# Designing an antibody against a Cys-tRNA deacylase

The binder covers a patch of helices, strands and loops on Cys-tRNA(Pro)/Cys-tRNA(Cys) deacylase from Corynebacterium. It is an antibody Fv, made of VH and VL chains.

Target sequence: MKKIPKTNAMRKLDKLKLDYSTSSYDAKDGVDALHVANSLGVPSKKIFKTIVLEGPHKQHFVAVLSADHELALKKVAAHFGVKNVQLFPWRELKALTGYIRGGCSPIGMKRQFPTVIDDVAKNQDTIYVSAGEIGTQIVLAPETLAHAVSADFAEIRRKKSP

Starting design: VH: EVQLVESGGGLVQPDGSLRLSCAVSGYSLSNYSKWNWIRQAPGKGLEWVASVDNNGRTNYNPSVKGRITISRDDSKNTFYLQMNSLRAEDTAVYYCARTDYKNGYRVLDVWGQGTLVTVSS VL: DIQLTQSPSSLSASVGDRVTITCRASQSIDIIFFNQFNWYQQKPGKAPKLLIYAVSNLQSGVPSRFSGSGSGTDFTLTISSLQPEDFATYYCQQVYVFGITFGQGTKVEIK

All structures here are modeled, so every effect on binding is a prediction, not a measurement. Each trial alters the incumbent, the best design so far. Numbering is sequential along each chain, and residues without a VH or VL label belong to the target.

## Trial 1

What happens to binding if we change VL valine 97 to phenylalanine? Predicted binding gets much weaker. VL Val97, in CDR-L3, rests against Ser150 and Ala151, and its backbone hydrogen-bonds to Ser150. The variant has no reliable pose, perhaps because the ring is too bulky here.

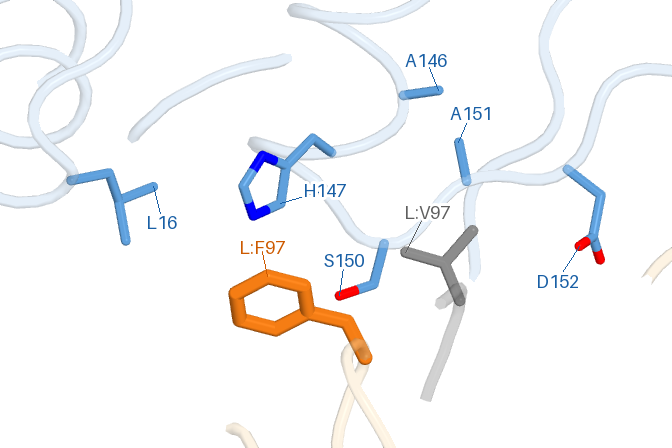
VL valine 97 to phenylalanine near Ser150 and Ala151, with the old side chain gray, the new one orange and target residues blue. Only one of the repeated predictions is pictured each time, with dashes for its possible hydrogen bonds; only those that persist from model to model count as bonds in the text.

## Trial 2

What would you expect from VH asparagine 55 to serine, VH asparagine 103 to aspartate and VL phenylalanine 34 to asparagine? Predicted binding weakens. VH position 55 stays marginal, and VH Asp103 adds a backbone bond to Gly81. However, VL Asn34 gives up the packing on Gln112, which VL Phe33 takes over, and hydrogen bonds to Glu155 and Ser150 disappear elsewhere. No single replacement can be blamed.

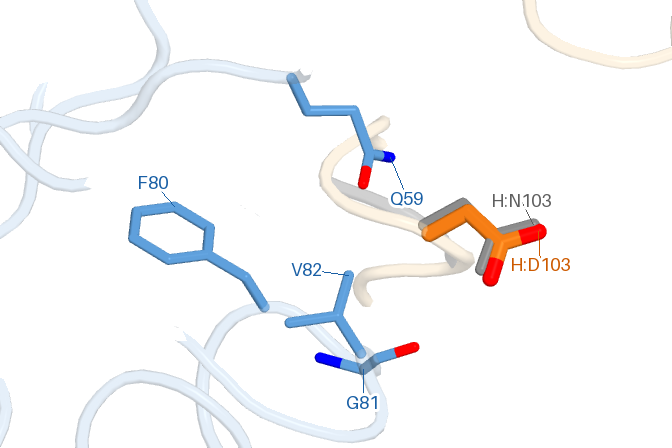
VH asparagine 103 to aspartate near Gln59 and Gly81.

## Trial 3

Is weaker binding predicted with VH tyrosine 101 to leucine, VH tyrosine 105 to methionine and VL phenylalanine 34 to methionine? Yes, much weaker binding is predicted, with no dependable pose. Three rings go at once. Losing VH Tyr101 may matter most: this CDR-H3 residue lies against His79 and Phe80 and hydrogen-bonds to Asp152, whereas VH Tyr105 only grazes Gln59.

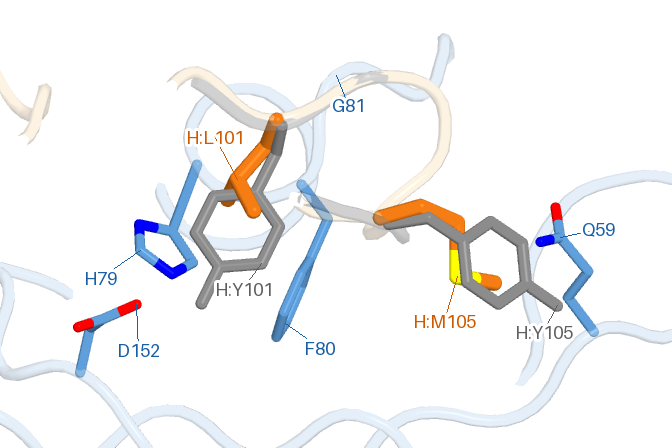
VH tyrosine 101 to leucine and tyrosine 105 to methionine, overlaid on the earlier pose near Gln59, His79 and Phe80.

## Trial 4

Do VH arginine 106 to asparagine, VL phenylalanine 34 to tyrosine and VL tyrosine 96 to glycine leave predicted binding unaffected? No, predicted binding drops sharply, and the pose becomes uncertain. VH Arg106 hydrogen-bonds to Ser150 and forms a salt bridge with Asp152. Short, neutral asparagine is unlikely to replace that, though the other replacements may contribute.

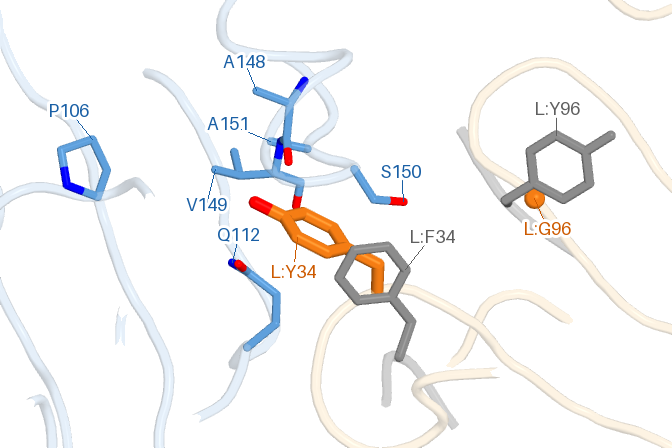
VL phenylalanine 34 to tyrosine and tyrosine 96 to glycine, overlaid on the earlier pose near Gln112 and Ser150.

## Trial 5

Where does VH glycine 104 to leucine land relative to the incumbent? Far below it in predicted binding, without a settled pose. VH Gly104 bonds backbone to backbone with Phe80, an approach that probably leaves little room for a side chain.

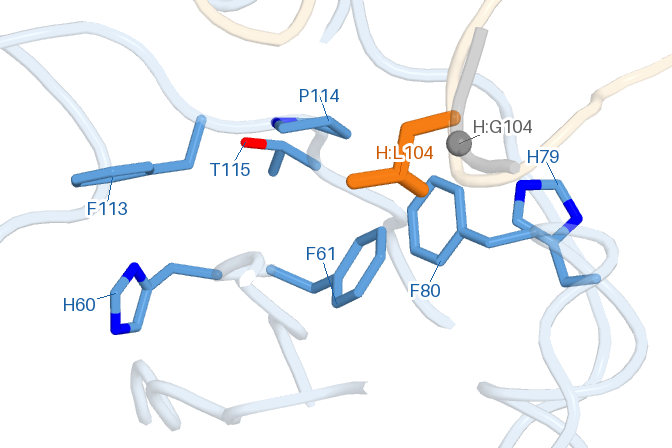
VH glycine 104 to leucine, overlaid on the earlier pose near Phe61 and Phe80.

## Trial 6

Does VL isoleucine 29 to leucine make the modeled association less stable? No, predicted stability is about the same. Neither of these similar side chains in CDR-L1 holds a lasting contact with the target. The incumbent stays.

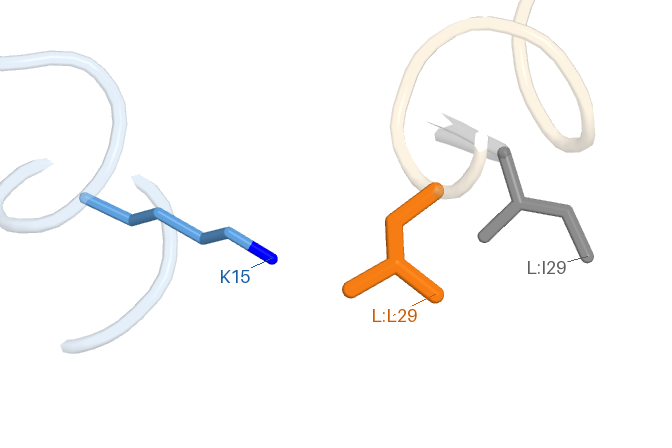
VL isoleucine 29 to leucine near Lys15.

## Trial 7

What happens if we go with VL glycine 99 to serine? Predicted binding improves, making this the incumbent. Neither residue steadily touches the target, but nearby VL Tyr96 now packs against His147 and hydrogen-bonds to its side chain and backbone. Serine, being less flexible than glycine, may hold CDR-L3 in a useful shape.

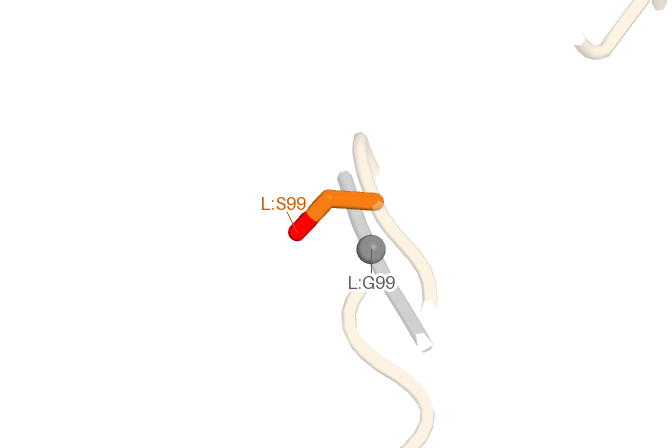
VL glycine 99 to serine, with no target residue close enough to draw.

## Trial 8

What would you expect VL isoleucine 32 to valine to do? Probably nothing: predicted binding is comparable, and the incumbent stays. Both side chains merely brush the target around Gln112. Elsewhere, VL Phe34 gains packing on Pro114 while VH Tyr32 loses it on Glu155.

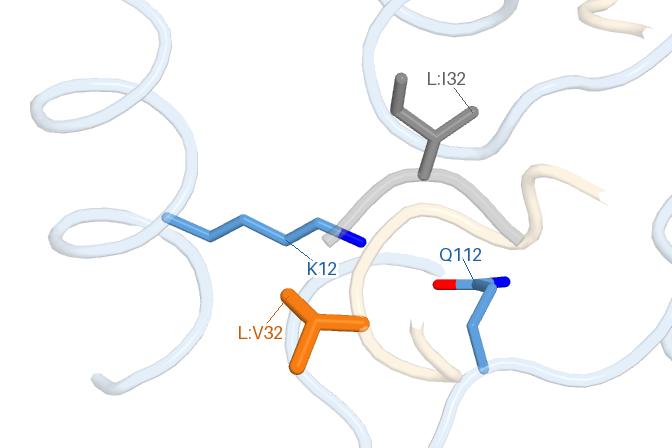
VL isoleucine 32 to valine near Lys12 and Gln112, with the old binder overlaid on the new pose.

## Trial 9

Is the VH arginine 106 to tyrosine variant predicted to bind less well? Yes, far weaker binding is predicted, and no convincing pose emerges. Tyrosine can hydrogen-bond but has no positive charge to offer Asp152. Made alone, this replacement supports the idea that arginine's charge and reach anchor the interface.

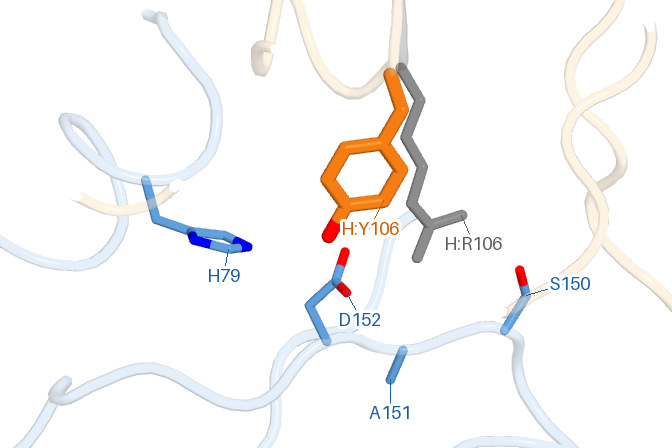
VH arginine 106 to tyrosine, overlaid on the earlier pose near Ser150 and Asp152.

## Trial 10

Is predicted binding unaffected by VL phenylalanine 33 to asparagine, VL tyrosine 96 to serine and VL valine 97 to proline? No, predicted binding drops. VL Asn33 loses the packing on Gln112, and VL Pro97 keeps Ser150 but releases Ala151. VL Ser96 retains none of tyrosine's contacts with His147 and Ser150, a plausible but unisolated cause.

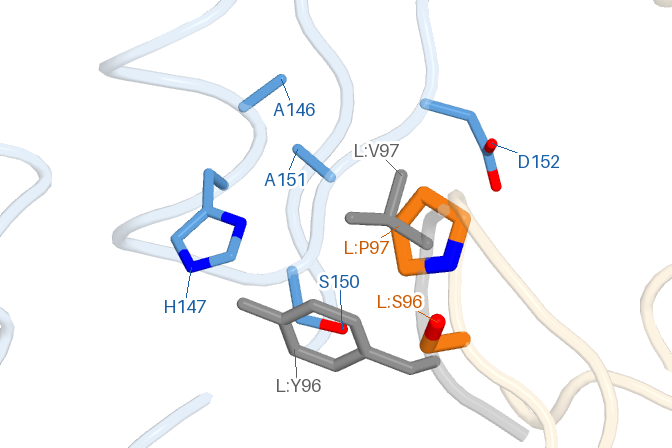
VL valine 97 to proline and tyrosine 96 to serine near His147 and Ser150.

## Trial 11

Where does VH asparagine 55 to lysine land? Above the incumbent in predicted binding, so it takes over. Asparagine only skims the target from CDR-H2, while the longer, positive lysine forms salt bridges with Asp119 and Glu155. VH Arg57 also switches its salt bridge from Glu143 to Asp119 and sheds an unfavorable approach to Lys122. Better charge pairing likely explains the gain.

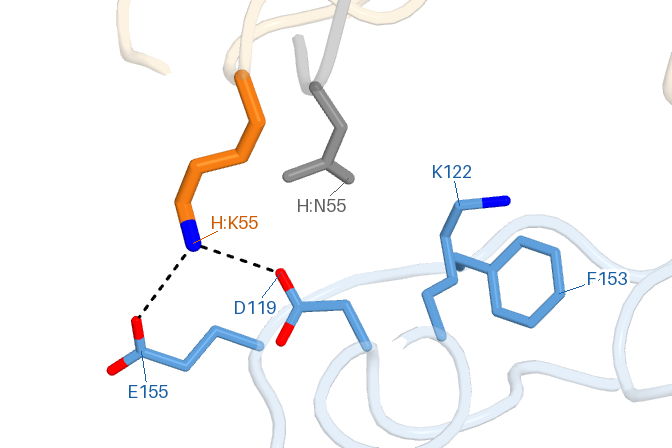
VH asparagine 55 to lysine near Asp119 and Glu155.

## Trial 12

Do VL phenylalanine 33 to glycine, VL phenylalanine 34 to tyrosine and VL valine 97 to proline destabilize the modeled association? No, it is predicted to become more stable, and all three carry forward. VL Gly33 gives up packing on Gln112, but VL Tyr34 spans Gln112, Pro114 and Ser150. VL Pro97 keeps Ser150 and trades Ala151 and Asp152 for Ala146 and His147.

Credit cannot be divided. Still, VL Tyr34 and VL Pro97 each appear in an earlier losing combination, so a group's failure need not condemn every member.

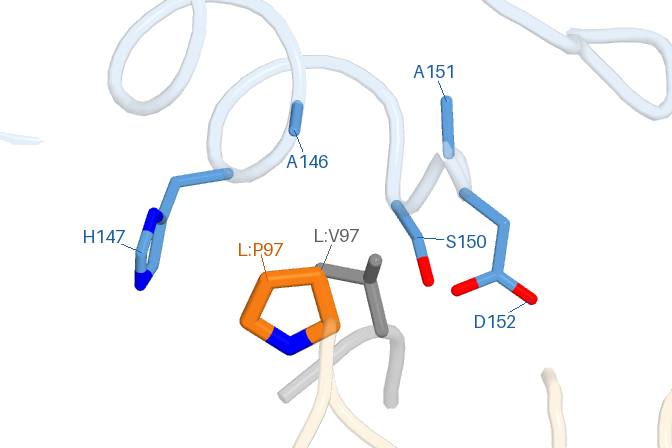
VL valine 97 to proline near Ala146, His147 and Ser150.

## Trial 13

What happens with VH lysine 55 to tyrosine, VH glycine 104 to tyrosine and VL isoleucine 32 to tyrosine? Predicted binding gets much weaker, with no trustworthy pose. The charge serving Asp119 and Glu155 is gone, and a ring may crowd the approach to Phe80. VL Ile32, by now nestled against Gly108 and Arg111 and backbone-bonded to Gln112, is also lost. Any of these could contribute.

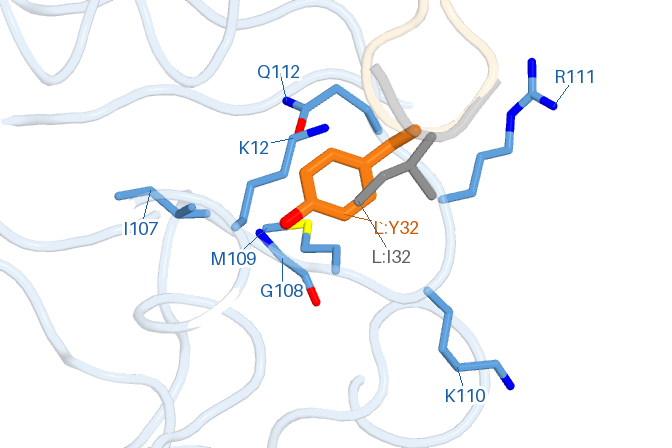
VL isoleucine 32 to tyrosine, overlaid on the earlier pose near Gly108, Arg111 and Gln112.

## Trial 14

What would you expect from VH lysine 102 to glycine, VH glycine 104 to asparagine and VL tyrosine 96 to arginine? Predicted binding weakens greatly, leaving the pose unresolved. VH Lys102 hardly meets Phe80, so likelier causes are the added side chain at VH 104 and the loss of the VL Tyr96 ring against His147.

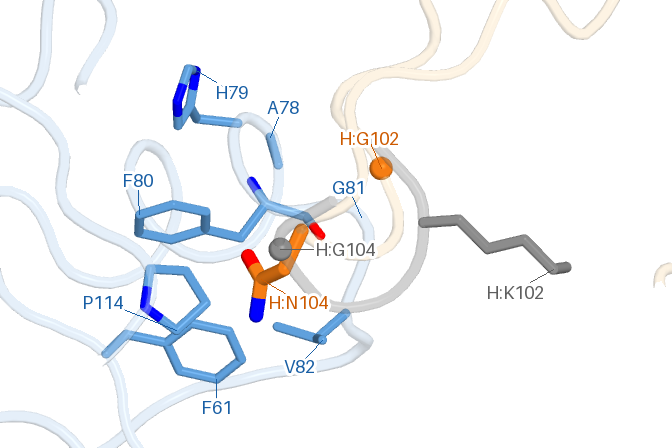
VH glycine 104 to asparagine and lysine 102 to glycine, overlaid on the earlier pose near Phe80.

## Trial 15

Would the VH tyrosine 101 to arginine variant be expected to bind less well? Yes, weaker binding is predicted. Arginine still packs on His79 and Phe80, hydrogen-bonds to His79 and forms a salt bridge with Asp152, so its own contacts do not explain the decline. Elsewhere, VL Tyr96 loses His147 and VL Ile31 loses Val149, suggesting that the binder sits differently.

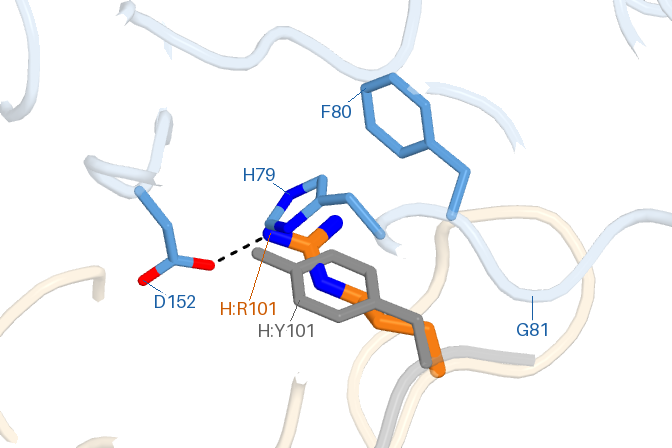
VH tyrosine 101 to arginine near His79, Phe80 and Asp152.

## Trial 16

Do VH tyrosine 101 to methionine, VL isoleucine 32 to arginine and VL phenylalanine 98 to glutamate leave predicted binding unaffected? No, predicted binding falls steeply, and no firm pose remains. Methionine lacks the hydroxyl that serves Asp152, arginine may be repelled by Arg111, and glutamate puts charge where VL Phe98 meets the nonpolar Ala146 and Phe153. Their separate effects are unknown.

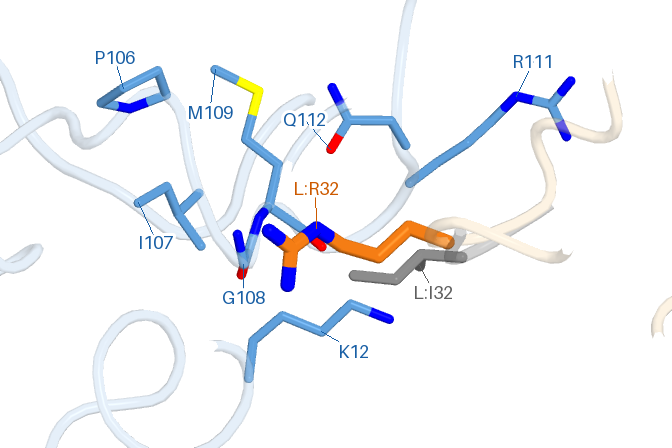
VL isoleucine 32 to arginine, overlaid on the earlier pose near Arg111 and Gln112.

## Trial 17

Where does VH arginine 57 to tyrosine land? Below the incumbent in predicted binding. Tyrosine keeps the packing on Lys122 but loses the packing and salt bridge with Asp119, and several VL contacts loosen. Positive charge seems to suit this spot.

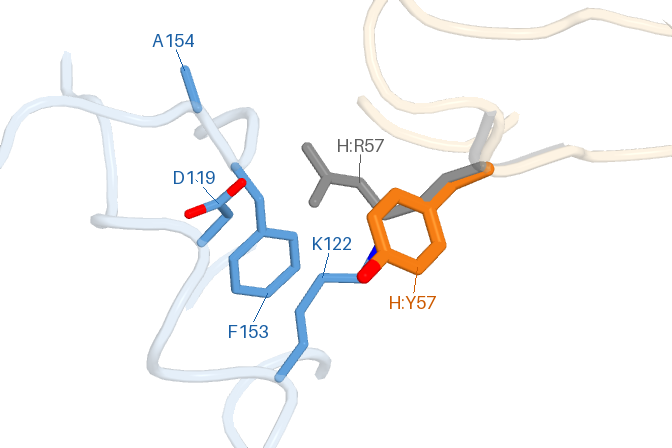
VH arginine 57 to tyrosine near Asp119 and Lys122.

## What this target wants

The best design comes from trial 12 and is predicted to bind far better than the start, with a confidently modeled interface. It carries VH Lys55 and VL Gly33, Tyr34, Pro97 and Ser99.

Final design: VH: EVQLVESGGGLVQPDGSLRLSCAVSGYSLSNYSKWNWIRQAPGKGLEWVASVDNKGRTNYNPSVKGRITISRDDSKNTFYLQMNSLRAEDTAVYYCARTDYKNGYRVLDVWGQGTLVTVSS VL: DIQLTQSPSSLSASVGDRVTITCRASQSIDIIGYNQFNWYQQKPGKAPKLLIYAVSNLQSGVPSRFSGSGSGTDFTLTISSLQPEDFATYYCQQVYPFSITFGQGTKVEIK

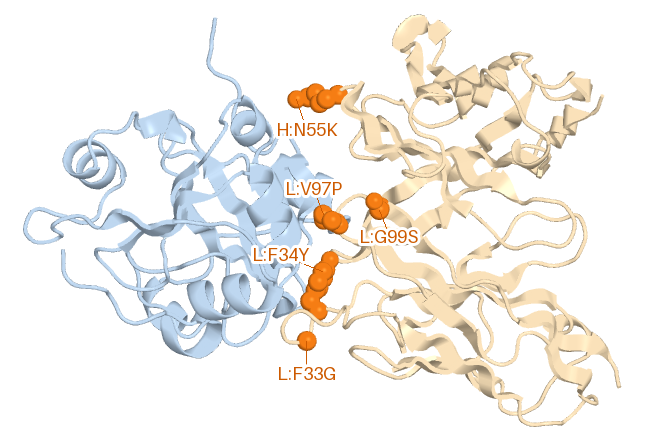
The final complex, with the target pale blue, the binder pale orange and side chains that differ from the start as orange spheres.

The predictions favor long, positive side chains facing the target's acids: VH Lys34 and VH Arg106 at Asp152, VH Lys55 at Asp119 and Glu155, and VH Arg57 at Asp119. Around His79 and Phe80, they favor the rings of VH Tyr32 and VH Tyr101, with VH Gly104 allowing close backbone contact.

On VL, they favor aromatic Tyr96 and Phe98 flanking compact Pro97 along the target's Ala146–Phe153 stretch, with VL Ser99 apparently supporting the loop. VL Ile31, Ile32 and Tyr34 provide packing around Gln112.

They disfavor added bulk at VH 104, a large ring at VL 97, and loss of charge at VH 57 or 106. Even a new salt bridge, as at VH 101, is not worth taking when predicted contacts elsewhere suffer.